Nanobody substitutions against ClpS

The target was the ATP-dependent Clp protease adapter protein ClpS: MSESQVKENIRPVLDIEPPRDYKVIYLNDEVTTYEFVIESLLNVFNYDEDDAREKSLEINDEGAGVVAVLPFEIAEQKGVEVLMSARNHGYPLEVKLESN

The starting nanobody, numbered sequentially like the target, was: QVQLVESGGGSVQAGGSLRLSCAASGSISSFYALGWFRQAPGKEREGVAALIRESGGTYYADSVKGRFTVSLDNAKNTVYLQMNSLKPEDTALYYCAALDKPLIGGSGGSAKVYWGQGTQVTVSA

The two are predicted to dock like this:
Amino acid sequence: MSESQVKENIRPVLDIEPPRDYKVIYLNDEVTTYEFVIESLLNVFNYDEDDAREKSLEINDEGAGVVAVLPFEIAEQKGVEVLMSARNHGYPLEVKLESN
Amino acid sequence: QVQLVESGGGSVQAGGSLRLSCAASGSISSFYALGWFRQAPGKEREGVAALIRESGGTYYADSVKGRFTVSLDNAKNTVYLQMNSLKPEDTALYYCAALDKPLIGGSGGSAKVYWGQGTQVTVSA
Repeated sequence: MSESQVKENIRPVLDIEPPRDYKVIYLNDEVTTYEFVIESLLNVFNYDEDDAREKSLEINDEGAGVVAVLPFEIAEQKGVEVLMSARNHGYPLEVKLESN
Repeated sequence: QVQLVESGGGSVQAGGSLRLSCAASGSISSFYALGWFRQAPGKEREGVAALIRESGGTYYADSVKGRFTVSLDNAKNTVYLQMNSLKPEDTALYYCAALDKPLIGGSGGSAKVYWGQGTQVTVSA
């Protein structure tokens, strides 16, 4: 039995929409702490601690990192949650979405 | 000058319900997303719920899923948080928040979040 993945969008109306999955991207900055980034990955994206630490280092080292690939509406909601939380802590963290 | 004013807080026994309101002084249509945060004594402020204005999509913290509902009334320029099945651990100062810019597109500048003054919710055992 092969593992099937969602490879196409399902649209009950006109079928001209772009791909559904979006990358959620954190952009590195000089103010946002490793602790905040790690906590956001744990709480919002359900990372385990080791994976969250590894991703946090990647973002710092590469200047950006893809933290999730999700359907647009879910990616948007989670990105907004992280961004609002960052501003709540006074952090300039930017969260962007890009089509996958 | 954007102002967000929360109301509807109060004291209630565990299992009870409250509805919080957040009224915006400007047009709520100028915001991309709206949400609720809370801060319990001795704890950091945490996100509770968010609503994307254009799509109507909603997001909830795991601790409140199934109990809280965020909604928007554009005609009244108001966002609501319906809180049901309240628990003592929901005791906190609740803040309304609004995000000005979408996450897609090359909008210039940093995204900005506007905050209300907060309204107290106290849930007794």

All structures and outcomes here are model predictions, and none was tested experimentally.

Design 1 changed the nanobody's alanine 33 to valine in CDR1, and leucine 103 to phenylalanine and isoleucine 104 to leucine in CDR3. Ala33 had rested on target Val80, Leu103 on target Gly79, Val80 and Leu97, and Ile104 on target Tyr22, Phe72 and Leu97. The variant was predicted to bind less tightly than the starting sequence, which remained the reference. Phe103 reached more of the target but lost leucine's backbone hydrogen bond with Leu97, and Leu104 left its hydrophobic partners. The ring may have displaced the loop, though no substitution was isolated.

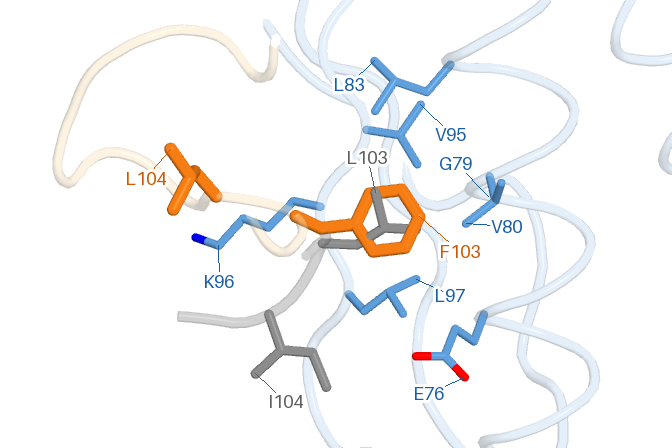
Leucine 103 to phenylalanine and isoleucine 104 to leucine near target Val80, Leu83 and Leu97, with old side chains gray, new ones orange and target residues blue. Throughout, dashed lines are the polar contacts of just the one model drawn; the text follows the consensus of the predictions, so the two can differ.

Design 2 changed glycine 57 to tyrosine in CDR2 and glycine 105 to alanine in CDR3. These glycines had grazed target Gln77 and Lys96, respectively. Predicted affinity stayed about the same, and the reference was kept. Tyr57 lay against target Glu73 and Ala105 made a backbone hydrogen bond with target Leu97, but binder Ile104 lost target Tyr22 and Phe72. Gains and losses may have cancelled.

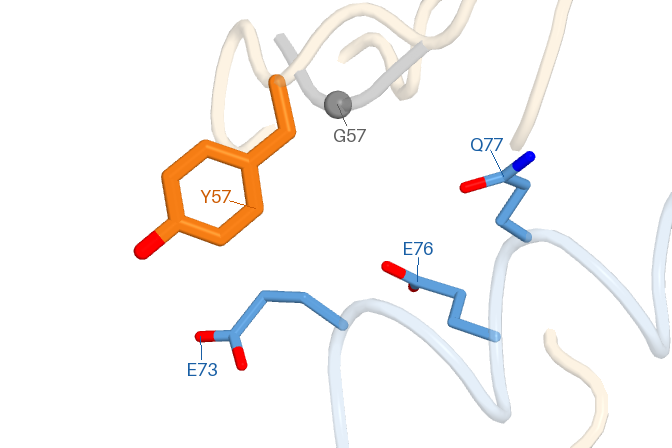
Glycine 57 to tyrosine beside target Glu73, Glu76 and Gln77.

Design 3 changed serine 55 to threonine in CDR2, and leucine 99 to alanine and alanine 111 to valine in CDR3. Ser55 had brushed target Glu76, Leu99 had covered target Val80 and Leu83, and Ala111 had sat on Leu83, its backbone hydrogen-bonded to target Arg87 and Glu94. The modelled sequence bound more loosely and was dropped. Val111 kept alanine's contacts and Thr55 made no lasting ones, while Ala99 only skimmed target Met84. Lost hydrophobic cover at 99 was a plausible cause.

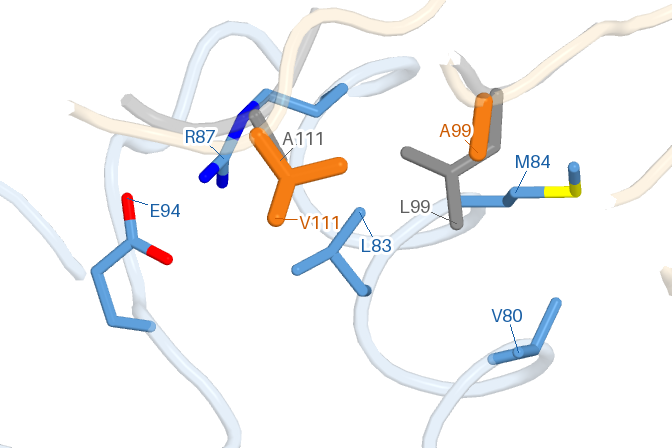
Alanine 111 to valine and leucine 99 to alanine near target Val80, Leu83 and Arg87.

Design 4 changed glycine 35 to leucine in CDR1, where the glycine had scarcely reached target Met84. With leucine in place, expected affinity was lower, and the reference stood. Leu35 pressed on Met84, but binder Ala111 lost its backbone hydrogen bonds to target Arg87 and Glu94. The added bulk probably pushed CDR3 out of position.

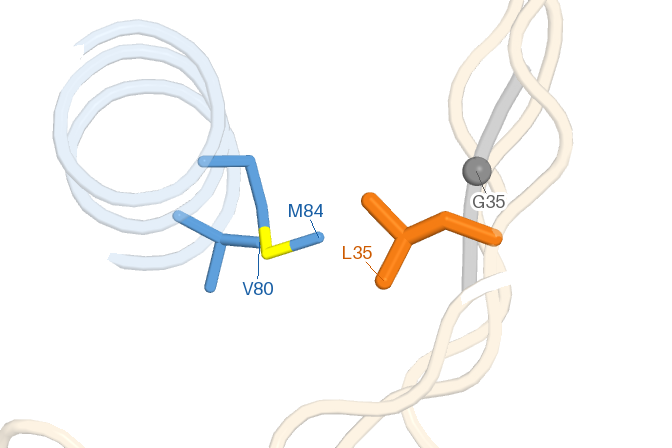
Glycine 35 to leucine beside target Val80 and Met84.

Design 5 changed glycine 57 to serine and, in CDR3, glycine 106 to tyrosine. Gly57 had grazed target Gln77, and Gly106 had no stable contact. The prediction made this nanobody a tighter partner, and it became the reference. Ser57 only brushed target Glu73, and Tyr106 found no lasting partner. Binder Tyr59 gained a hydrogen bond to target Glu76, while other contacts were lost. The contacts did not explain the gain, although replacing glycines can make loops less floppy.

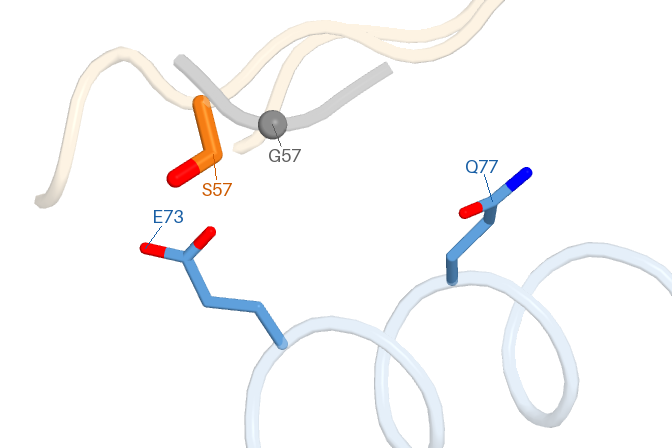
Glycine 57 to serine near target Glu73 and Gln77.

Design 6 changed tyrosine 32 to tryptophan in CDR1 and serine 57 to alanine. Tyr32 had leaned on target Glu76 and hydrogen-bonded to it, while Ser57 lay at the edge of target Glu73. On this prediction, binding was much weaker, and neither substitution was kept. Trp32 touched target Glu76 and Val80 without the hydrogen bond, and binder Leu99 lost Val80. Tyrosine's hydroxyl probably suited the acidic partner better, though the serine hydroxyl was removed too.

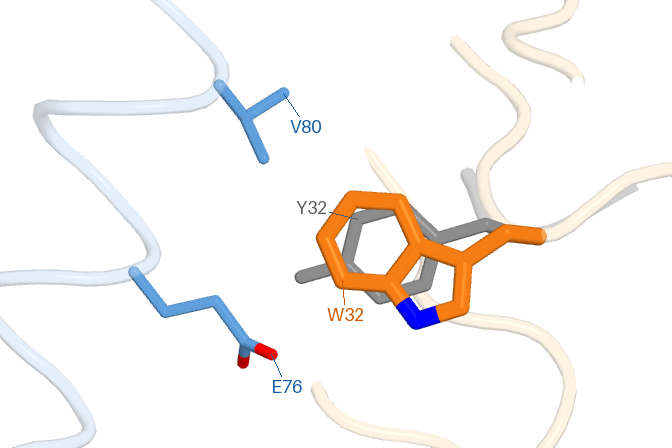
Tyrosine 32 to tryptophan against target Glu76 and Val80.

Design 7 changed alanine 33 to tyrosine, tyrosine 59 to asparagine in CDR2, and proline 102 to tryptophan in CDR3. Ala33 had lightly touched target Val80 and Met84, Tyr59 had engaged target Glu76 and Gln77, and Pro102 had skimmed target Lys96. The variant was predicted to bind less tightly and was set aside. The pose shifted, with Trp102 spreading between the target's helix and strand and Asn59 losing most of tyrosine's contact. Binder Leu103 lost target Gly79, Val80 and its backbone bond with Leu97, suggesting that the new rings competed for space it already filled.

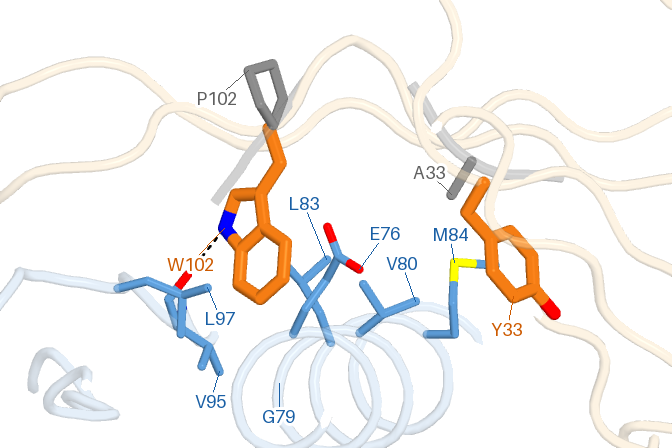
Proline 102 to tryptophan and alanine 33 to tyrosine near target Val80, Met84, Val95 and Leu97.

Design 8 changed serine 110 to proline in CDR3. The serine had hydrogen-bonded to target Glu94. Predicted affinity went up, making this the new reference. Pro110 hardly touched Glu94, but binder Gly105 gained a backbone hydrogen bond to target Lys96, and binder Tyr106 settled on Lys96 and hydrogen-bonded to target Glu98. Replacing the serine apparently let the loop lie better along the target's strand.

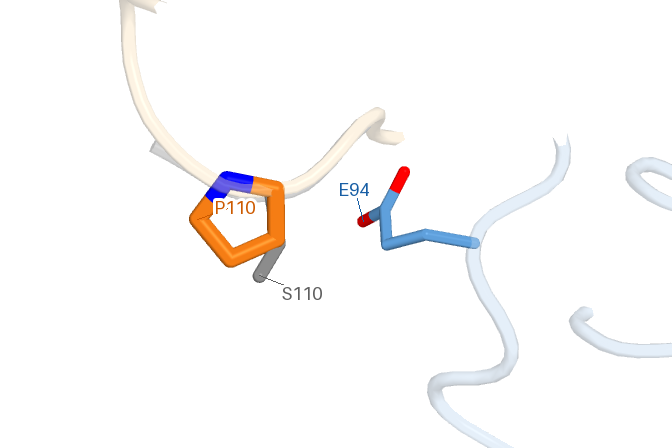
Serine 110 to proline beside target Glu94.

Design 9 changed glycine 105 to serine, at the backbone hydrogen bond to target Lys96. The sequence bound more loosely in the model, so glycine stayed. Ser105 lost that bond, and binder Tyr106 lost contact with target Leu27. Glycine may have allowed a backbone shape that this loop needed, although alanine had been tolerated in the earlier loop of design 2.

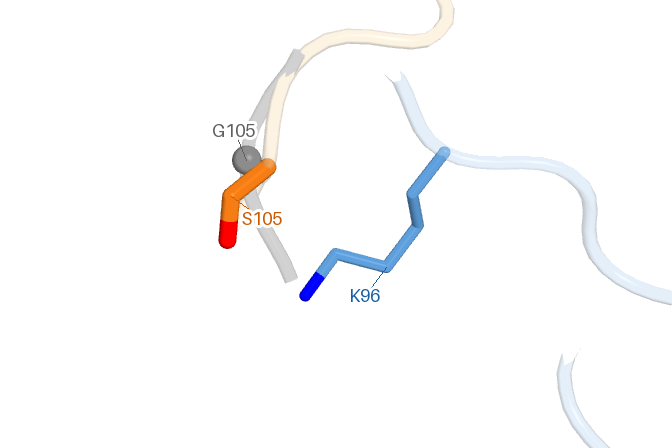
Glycine 105 to serine beside target Lys96.

Design 10 changed glutamate 54 to arginine in CDR2, proline 102 to serine and isoleucine 104 to leucine. Glu54 had no stable contact, Pro102 had grazed target Lys96, and Ile104 had rested on target Phe72 and Leu97. With these substitutions, expected affinity was much higher, and the design became the reference. Leu104 added target Tyr22, binder Ile52 gained target Val80, and framework Phe37 and Arg45 gained contacts with target Asn88. Neither Arg54 nor Ser102 held the target, but arginine may have suited its acidic surface. Credit could not be assigned, particularly as Leu104 had also appeared in design 1.

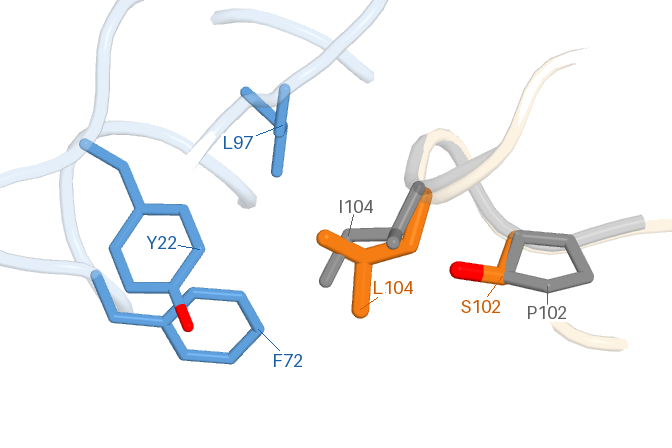
Isoleucine 104 to leucine and proline 102 to serine, with target Tyr22, Phe72 and Leu97.

Design 11 changed leucine 99 to isoleucine and leucine 103 to isoleucine. Leu99 had covered target Val80 and Leu83, and Leu103 target Gly79, Val80, Val95 and Leu97. The modelled nanobody was a looser partner, and the reference stood. Ile99 traded Val80 for target Met84, Ile103 lost Val95, and binder Val113 lost Met84. Branching closer to the backbone may have fitted this surface less well at one or both positions.

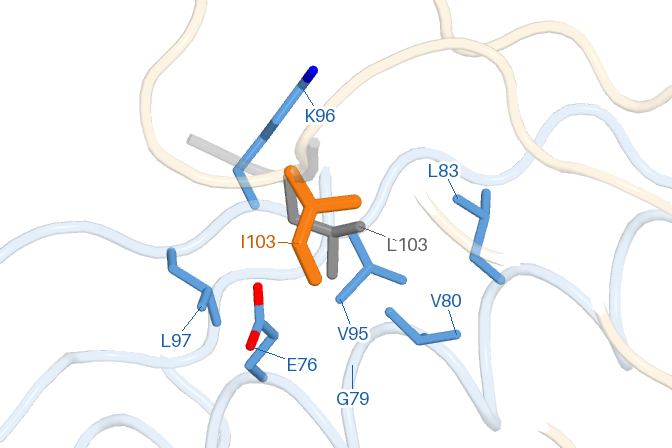
Leucine 103 to isoleucine near target Gly79, Val80, Val95 and Leu97.

Design 12 changed tyrosine 32 to leucine, threonine 58 to glutamine in CDR2, and proline 110 to arginine. Tyr32 had hydrogen-bonded to target Glu76, while Thr58 and Pro110 had only brushed target Gln77 and Glu94, respectively. Binding was predicted to be weaker, and the substitutions were discarded. Arg110 reached the backbone of target Pro92, and Gln58 remained peripheral. Leu32 still touched target Glu76 and Val80 but could not form the hydrogen bond, echoing design 6.

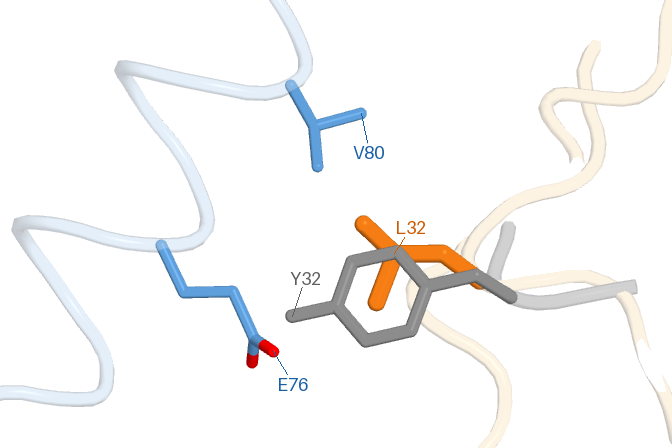
Tyrosine 32 to leucine against target Glu76 and Val80.

Design 13 changed serine 57 to glycine, leucine 103 to isoleucine and leucine 104 to isoleucine. Ser57 by now hydrogen-bonded to target Glu73 and Gln77, while the leucines covered the patch spanning target Tyr22, Phe72, Val80, Val95 and Leu97. The variant was predicted to bind about as tightly as the reference, which was retained. Ser57's bonds and the Val95 and Tyr22 contacts disappeared, but binder Ser55 gained a hydrogen bond to target Glu76, perhaps compensating. The tolerance of Ile103 here pointed tentatively to Ile99 as the cost in design 11.

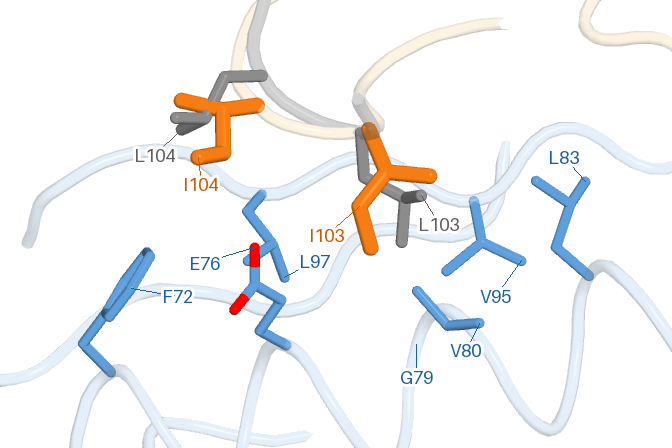
Leucine 103 to isoleucine and leucine 104 to isoleucine near target Phe72, Val80, Val95 and Leu97.

Design 14 changed leucine 103 to alanine and alanine 111 to aspartate. Leu103 had bridged the target's helix and strand, and Ala111 had sat on target Leu83 beside Arg87 and Glu94. Predicted affinity fell sharply, and the reference was kept. The model could not place this nanobody reliably, so new contacts were unknown. Either removing a hydrophobic anchor or putting an acid beside Glu94 could have been responsible.

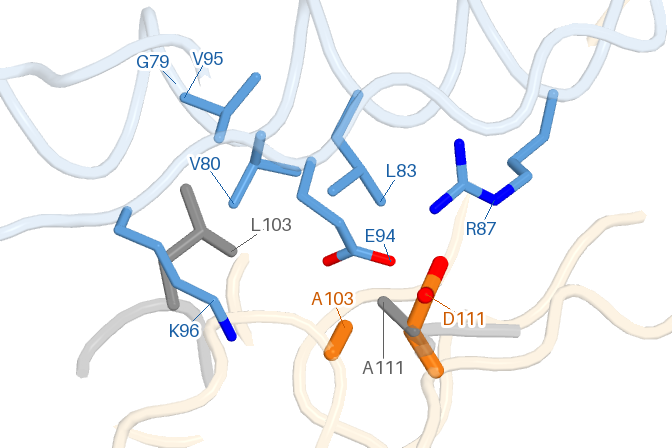
Leucine 103 to alanine and alanine 111 to aspartate, overlaid on the reference pose near target Val80, Leu83, Arg87 and Glu94.

Design 15 changed only proline 110 to arginine. The proline had grazed target Glu94. The modelled sequence bound with roughly unchanged tightness, and proline stayed. Arg110 lay against target Pro92 and Glu94 and hydrogen-bonded to the Pro92 backbone, possibly making up for proline's rigidity. This suggested that the loss in design 12 came from position 32 or 58.

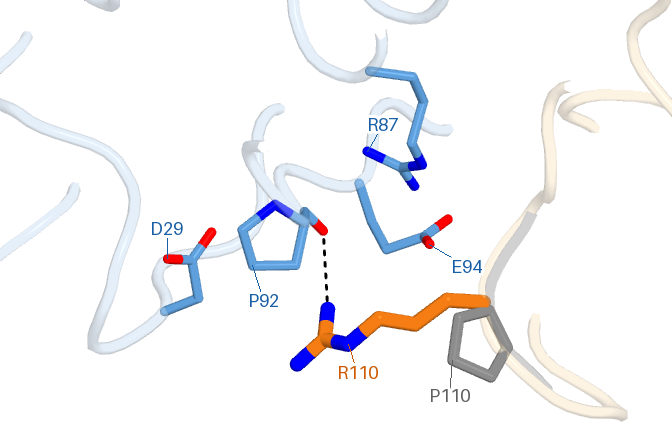
Proline 110 to arginine near target Arg87, Pro92 and Glu94.

Design 16 changed alanine 111 to glutamate. The alanine had touched target Leu83, with backbone hydrogen bonds to target Arg87 and Glu94. With glutamate present, expected affinity was much lower, and the substitution was rejected. Glu111 formed salt bridges with target Arg87 and Lys96, but lost the backbone bond to Glu94 and sat close to its negative charge. Repulsion and the cost of partly burying an acid probably outweighed the salt bridges.

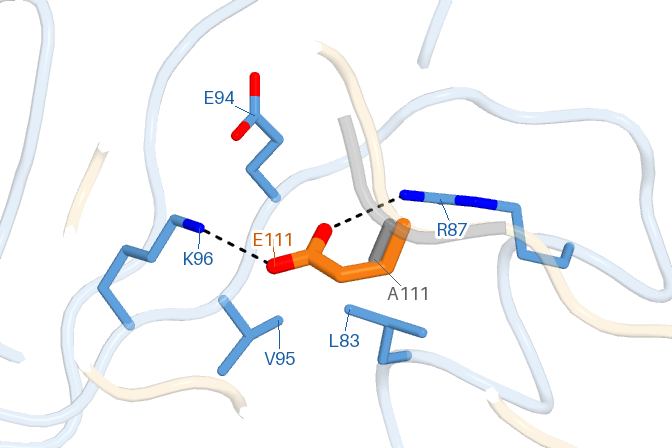
Alanine 111 to glutamate among target Leu83, Arg87, Glu94 and Lys96.

Design 17 changed alanine 33 to isoleucine, where the alanine had only just reached target Val80. The prediction made this nanobody a far looser partner, and the reference stood. Ile33 pressed on Val80, but binder Leu99 lost that residue and binder Tyr59 lost target Glu81. The site seemed too crowded for a larger side chain, consistent with the valine and tyrosine designs.

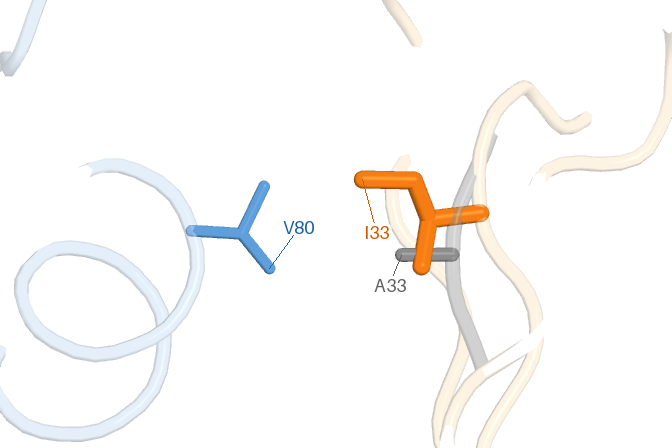
Alanine 33 to isoleucine against target Val80.

Design 10 was the best overall, with a confidently modelled interface and much stronger predicted binding than the start. It carried Arg54, Ser57, Ser102, Leu104, Tyr106 and Pro110: QVQLVESGGGSVQAGGSLRLSCAASGSISSFYALGWFRQAPGKEREGVAALIRRSGSTYYADSVKGRFTVSLDNAKNTVYLQMNSLKPEDTALYYCAALDKSLLGYSGGPAKVYWGQGTQVTVSA

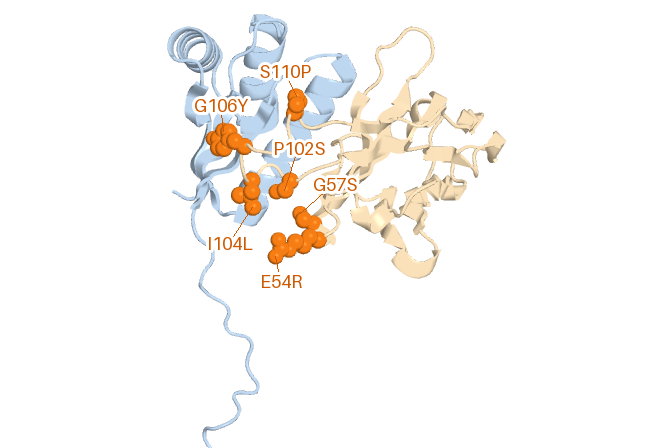
The final complex, with ClpS pale blue, the nanobody pale orange and side chains that differ from the start as orange spheres.

The predictions favored a binder with aliphatic side chains on the target's hydrophobic surface: Leu99 on Val80 and Leu83, and leucine or isoleucine at 103 and 104, between the helix and Leu97. They also favored a CDR3 backbone hydrogen-bonded along the target's strand, with glycine at 105, alanine at 111, and proline or arginine at 110. At the polar rim, binder Tyr32 paired with target Glu76, Tyr59 with target Gln77 and Glu81, and Tyr106 with target Glu98, while the framework held target Met84 and Asn88. The predictions disfavored bulk at binder positions 33 and 35, an acid at 111 and, less certainly, large rings at 102 or 103 and replacement of Tyr32. Added contacts tended not to help when they displaced existing packing or backbone hydrogen bonds.